Q: The target is plasmid stabilization protein, with this sequence: MTINYSKQAIKFLKKQDKPTRERIINAINLLPDGDVKKLQGQSAYRLRVGDFRILFDKNGNILFIEKIDNRGQVYK

The starting minibinder is: MDPYTLAEFIADLREMLTGRYSPDARREIRRLLRRLEDFRRRAERRGGASEEETQRLLAQVLIKLPDPQDEREAAEQ

Predicted structure:
Amino acid sequence: MTINYSKQAIKFLKKQDKPTRERIINAINLLPDGDVKKLQGQSAYRLRVGDFRILFDKNGNILFIEKIDNRGQVYK
Amino acid sequence: MDPYTLAEFIADLREMLTGRYSPDARREIRRLLRRLEDFRRRAERRGGASEEETQRLLAQVLIKLPDPQDEREAAEQ
């Protein structure tokens, strides 16, 4: 299973503190296990890790982490 | 889809060194940067690295990046 990260995902992770990055990356490495749902009407999935949402797409043996969001706008 | 590349990560860490970090954080950033540059050089010598190898290294480095508290301290001033 190959996991690729988008530019947005990497930039988001770089802004997080070290424990948060580790928590998110460890959860991504456990895919497809975890709190995963297929998004209705889309070819994408969502992994939830605490307050973070990870949008990913699956294409064969490749998981592409398209976007990582949180309630960061709420904290600003 | 626009995957994050090894070259971009190297550039980002070099940019981080221009910011405000503690001496310990700077040492860690430099160590991680050297690891990325060494990997890139070795991959080029053997004709490239698989995307899996590259992404695995990026994830390992991401976990070890210094805490943004050093950036937050600078912004508070």
């Amino acid at each position: 299973m190959t996991i690729n990260y988008s530019k947005q995902a990497i930039k988001f992770l770089k802004k997080q503190d070290k424990p948060t990055r580790e928590r998110i990356i460890n959860a991504i490495n456990l895919l497809p296990d975890g709190d995963v749902k297929k998004l209705q009407g889309q070819s994408a999935y969502r992994l939830r890790v605490g307050d973070f949402r990870i949008l990913f797409d699956k294409n064969g043996n490749i998981l592409f982490i398209e976007k990582i969001d949180n309630r960061g706008q709420v904290y600003k | 889809m626009d995957p994050y590349t090894l070259a971009e990560f190297i550039a980002d860490l070099r940019e981080m060194l221009t910011g405000r970090y503690s001496p310990d954080a700077r040492r860690e950033i430099r160590r991680l940067l050297r690891r990325l540059e060494d990997f890139r050089r070795r991959a080029e010598r053997r004709g490239g690295a698989s995307e899996e190898e590259t992404q695995r290294l990026l994830a390992q480095v991401l976990i070890k990046l210094p805490d943004p508290q050093d950036e937050r301290e600078a912004a508070e001033q």

A: All structures and binding effects here are computed, not measured, and may be mistaken.

Q: What does D2E do in the binder's opening loop?

A: Predicted binding is essentially unchanged. The longer glutamate keeps the salt bridge to target K7 and adds packing and a backbone hydrogen bond there, without evident benefit. The starting design stays.

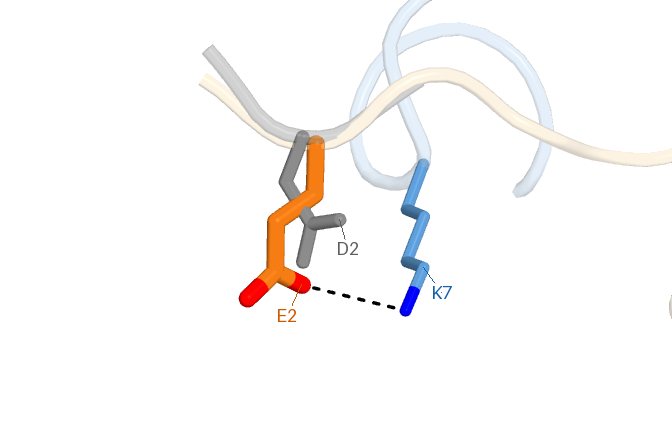
D2E beside target K7, with the old side chain gray, the new one orange and the target blue. The close-ups each come from a single predicted structure, whose polar contacts are dashed; a bond that most other predictions lack is treated as absent in the text.

Q: How about P3L in that loop, D12V in helix 1 and I63Y in helix 3?

A: The predicted effect is strongly negative. Binder P3 only grazes the target, but D12 pairs with target K14, and I63 rests against target E22 and I25. The candidate has no reliable placement, so the lost charge and the bulky tyrosine are only suspects.

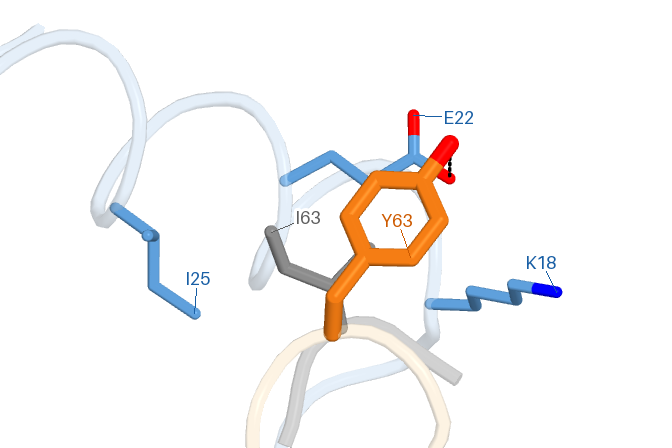
I63Y with target K18, E22 and I25.

Q: And D2E with P3I and, in helix 3, L62V?

A: This is a predicted gain, and it becomes the best design so far. Binder E2 adds its backbone bond to target K7, while position 3 still makes only glancing contact. The smaller V62 keeps leucine's hydrophobic partners, target I10, L13 and I25, and its backbone bond to target R21. Binder M1 also shifts from target F64 to N61 and L63. This candidate alone cannot show which change helps.

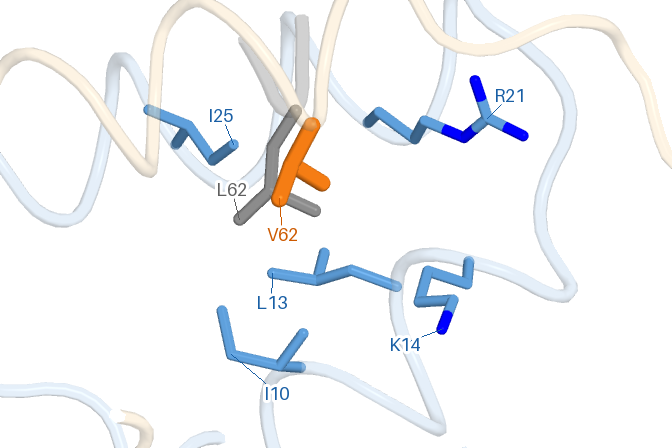
L62V among target I10, L13, K14, R21 and I25.

Q: What follows from E28A in helix 2, with E51Q and V62A in helix 3?

A: They are predicted to weaken binding greatly, leaving no dependable bound structure. Binder E28 has no lasting target contact, and E51 now only brushes target N4. Alanine may be too small for the hydrophobic patch that V62 covers, though that change is not isolated.

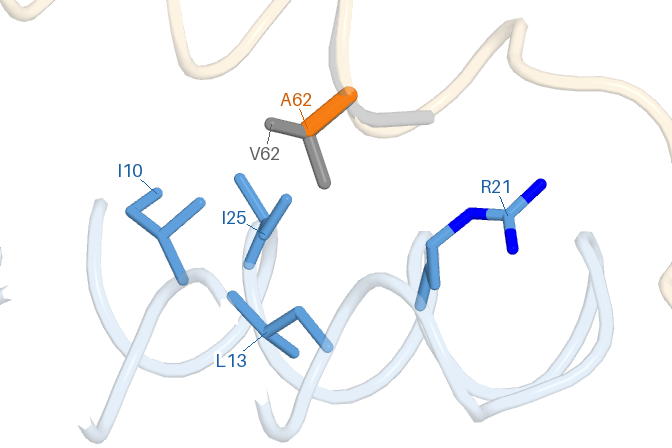
V62A with target I10, L13, R21 and I25.

Q: What if E51Q comes with M1N, at the binder's first residue?

A: The pair is predicted to stabilize the complex, and both changes carry forward. Binder Q51 lies against target N4 and hydrogen-bonds to it, a natural match between amides. Binder N1 gives up methionine's packing with target S6, N61 and L63, and just skims S6. The new bond may explain the gain, but either change could contribute.

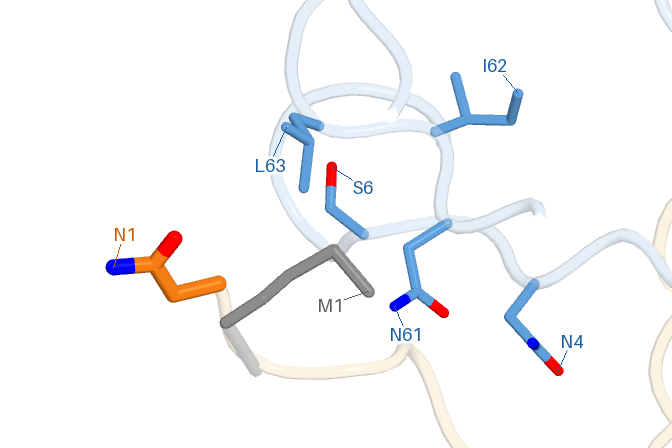
M1N near target N4, S6, N61, I62 and L63.

Q: How does Q51N compare with that design?

A: It brings a large predicted loss, and the binder's position becomes uncertain. Asparagine keeps the amide but is one carbon shorter, so it may not reach target N4 as glutamine does.

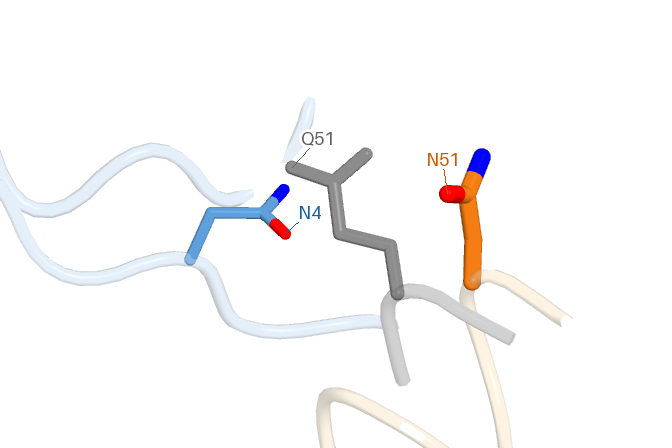
Q51N beside target N4, laid onto the earlier design's pose.

Q: What about D67Q, in the loop after helix 3?

A: The predicted effect is negative. Binder D67 touches target D17 and hydrogen-bonds to the backbone of target K18. Glutamine bonds instead to the backbone of target K15 and Q16, and binder P68 loses its contact with K15. The short, charged side chain may hold this loop better beside a lysine-rich stretch.

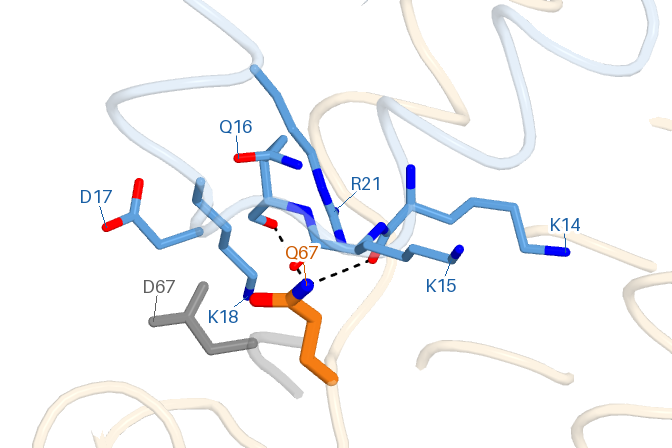
D67Q with target K14 through K18 and R21.

Q: What happens with E2D, I63Y and, just past helix 3, L65V?

A: They are predicted to destabilize the complex severely. In the best design so far, these positions meet target K7, the E22 and I25 pair, and K14, respectively. No trustworthy arrangement emerges for the candidate. I63Y again accompanies a loss, but again with other changes.

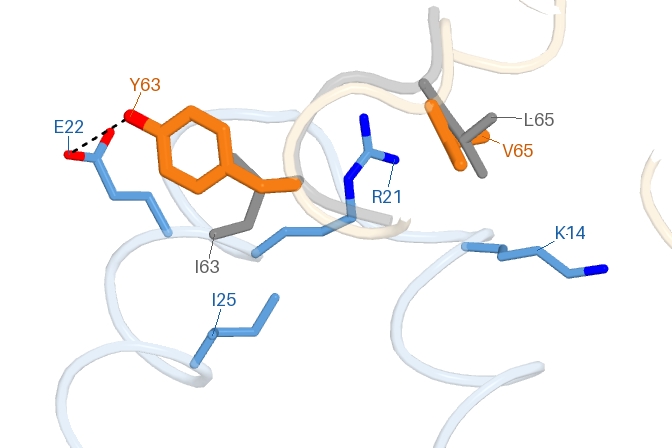
I63Y and L65V with target K14, R21, E22 and I25.

Q: And two tyrosines, E8Y in helix 1 and V62Y?

A: A large loss is predicted, with no clear binding geometry. E8Y removes the charge that pairs with target K7, while V62Y may crowd target I10, L13 and I25 with its ring. Either could be responsible.

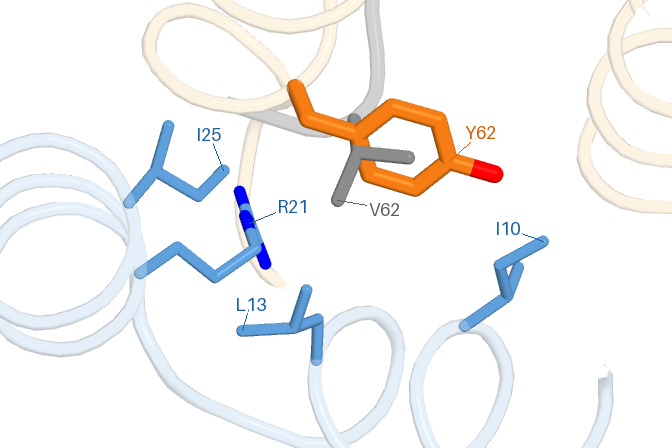
V62Y with target I10, L13, R21 and I25.

Q: What does D12I do alone?

A: It is predicted to weaken binding sharply. Isoleucine cannot replace aspartate's salt bridge to target K14, and the binder finds no convincing position. That suggests the charge pair matters, which also fits the earlier candidate containing D12V.

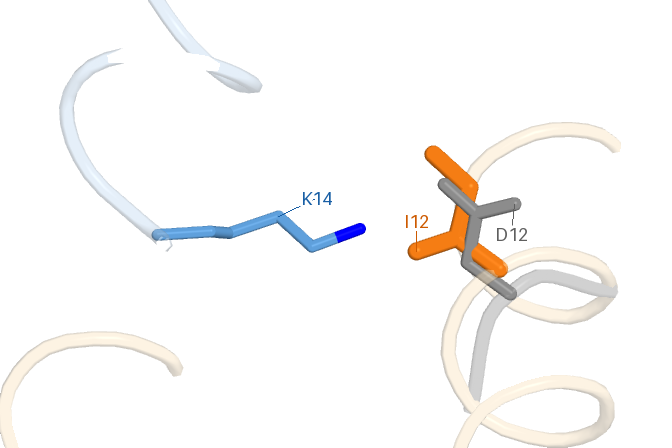
D12I beside target K14, laid onto the earlier design's pose.

Q: How do I3Y and Y4V fare in the opening loop?

A: Their predicted effect is very negative. Binder I3 sits against target N4, while Y4 pairs backbones with target Y5 and lies across target K7 and I10. Valine would offer less surface there, but the new contacts are too uncertain to separate the two changes.

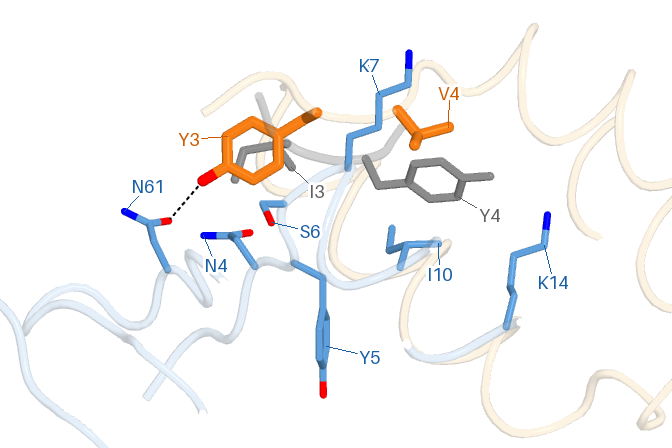
I3Y and Y4V with target N4 through K7, I10, K14 and N61.

Q: What about exchanging isomers, with I63L and L65I?

A: That is a predicted loss. Binder L63 keeps target E22 and I25 and adds R21, while I65 retains the packing with target K14 and the backbone bond to R21. Elsewhere, binder I3 and E8 gain packing, but Q51 loses its bond to target N4 and A59 leaves target I25. Altered branching may shift how helix 3 sits.

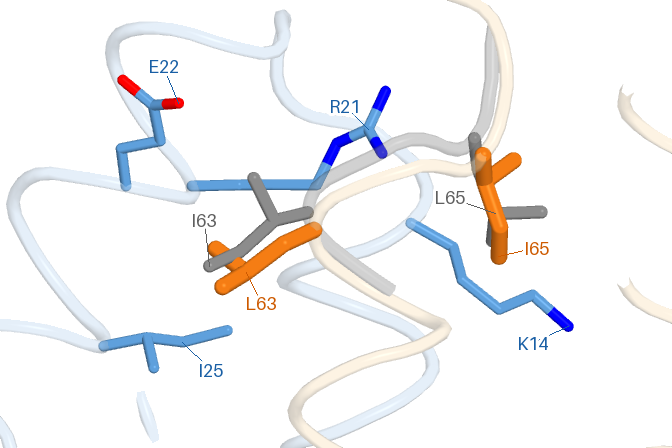
I63L and L65I with target K14, R21, E22 and I25.

Q: And Y4F by itself?

A: The complex is predicted to be much less stable, with no settled placement. Phenylalanine could in principle keep the backbone bond to target Y5 and the packing with target K7 and I10, so those contacts do not explain the result. The missing hydroxyl appears to matter.

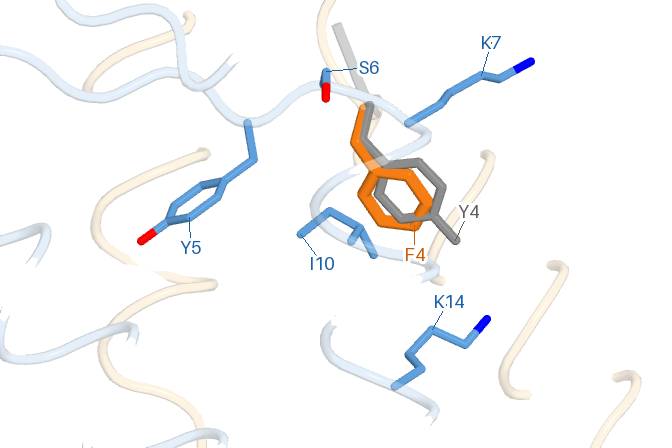
Y4F laid onto the earlier design's pose, with target Y5, S6, K7, I10 and K14.

Q: What comes of Q51S with L65F?

A: A large predicted loss follows, and the new contacts cannot be assigned. Serine may fall short of target N4, as suspected for asparagine. Phenylalanine may also fit poorly where leucine meets target K14.

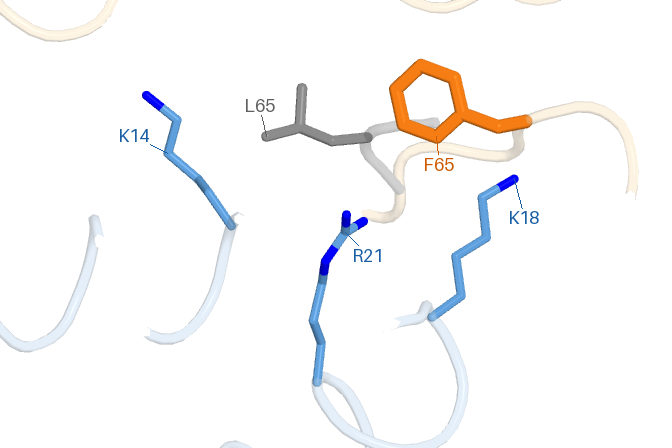
L65F laid onto the earlier design's pose, with target K14, K18 and R21.

Q: What does P66W do in the loop after helix 3?

A: It is predicted to weaken binding greatly. Proline's backbone bond to target R21 gives way to a faint touch. Binder I3, F9 and Q55 gain contacts, but Q51 and Q55 both lose hold of target N4. Proline's rigidity may help position the wider interface.

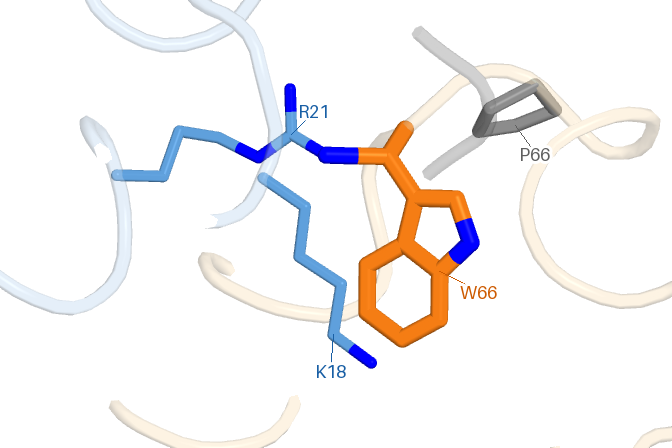
P66W with target K18 and R21.

Q: How about E2F and Y4Q, with Q55N in helix 3?

A: The predicted effect is strongly negative, with no credible docked structure. The changes remove the charge facing target K7 and the ring against target I10. They also shorten the glutamine that hydrogen-bonds to the backbone of target Y5. Any of these could contribute.

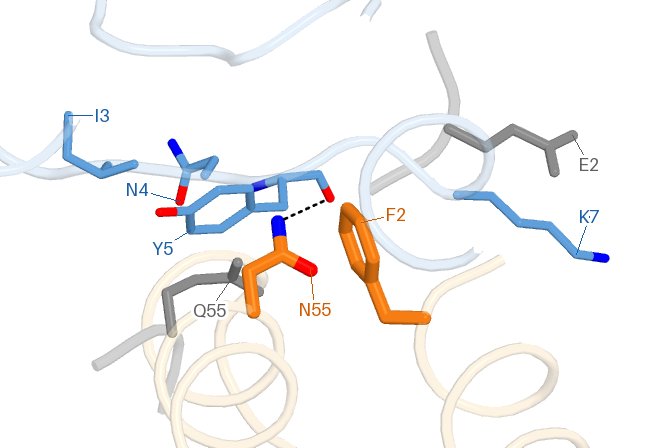
Q55N and E2F with target I3, N4, Y5 and K7.

Q: And E52D with I63D, both in helix 3?

A: Together they are predicted to destabilize the complex badly. Binder E52 leans on target T2, and I63 on target E22 and I25. Aspartate at 63 would lose hydrophobic surface and could repel E22, though without a reliable structure or a single change this remains an inference.

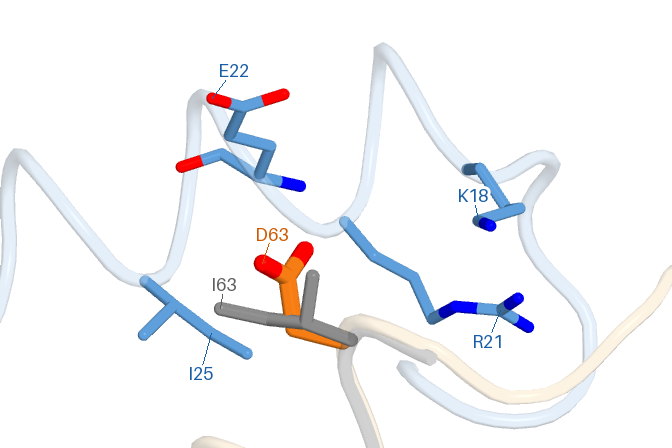
I63D with target K18, R21, E22 and I25.

Q: What does F9M do in helix 1?

A: It is predicted to strengthen binding, giving a new best design so far. Neither side chain contacts the target consistently, so the contacts offer no explanation. Flexible methionine might pack better within the binder.

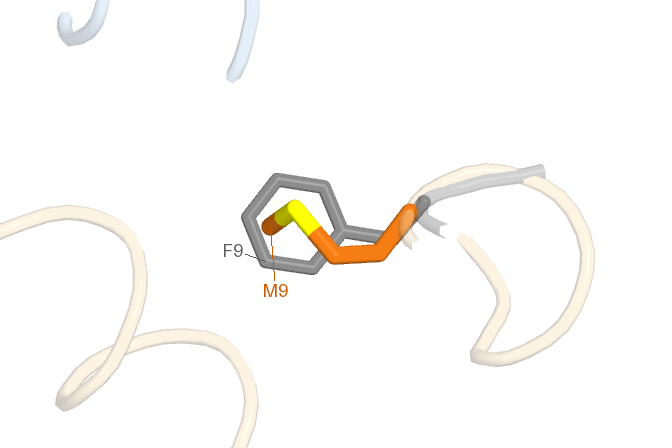
F9M, with no target residue close enough to draw.

Q: What happens with V62L on that design?

A: The predicted loss is large, so valine stays. Leucine keeps target I10, I25 and the backbone bond to R21, but loses L13. Despite some new packing elsewhere, binder Q55 loses its bond to target Y5, and binder A59 leaves target Y5 and I25. The longer side chain may unseat helix 3, which suggests L62V contributes to the earlier gain.

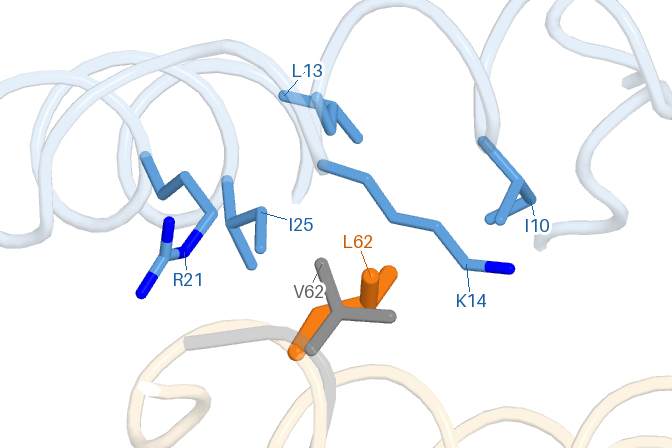
V62L among target I10, L13, K14, R21 and I25.

Q: Which design is best overall?

A: The one carrying M1N, D2E, P3I, F9M, E51Q and L62V, a large predicted gain over the start with a confidently modelled interface.

Its sequence is: NEIYTLAEMIADLREMLTGRYSPDARREIRRLLRRLEDFRRRAERRGGASQEETQRLLAQVVIKLPDPQDEREAAEQ

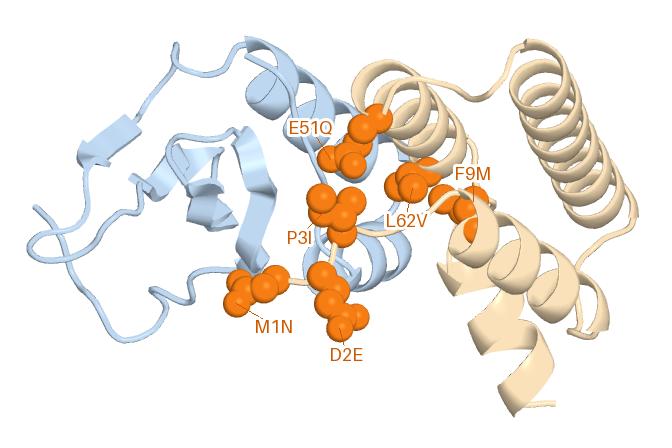
The final complex, with the target pale blue, the binder pale orange and side chains that differ from the start as orange spheres.

Q: What does this target want from a binder?

A: The predictions favor compact hydrophobic side chains along helix 3: A59 against target Y5 and I25, V62 against target I10, L13 and I25, and I63 against target E22 and I25. Earlier in that helix, they favor glutamines long enough for hydrogen bonds, Q51 to target N4 and Q55 to the backbone of target Y5.

In the opening loop, binder E2 and Y4 pair backbones with target K7 and Y5. Target K14 forms a salt bridge with binder D12 and, in the final model, a hydrogen bond with Y4, which may explain the preference for tyrosine. After helix 3, the predictions favor keeping L65, P66 and an acidic D67 around target R21.

The clearest things to avoid, from single changes, are leucine at binder position 62, a shorter amide at 51, losing the hydroxyl at 4 or the acid at 12 or 67, and tryptophan at 66. Alanine or tyrosine at 62 and tyrosine or aspartate at 63 also look unfavorable, though only on the evidence of combined changes.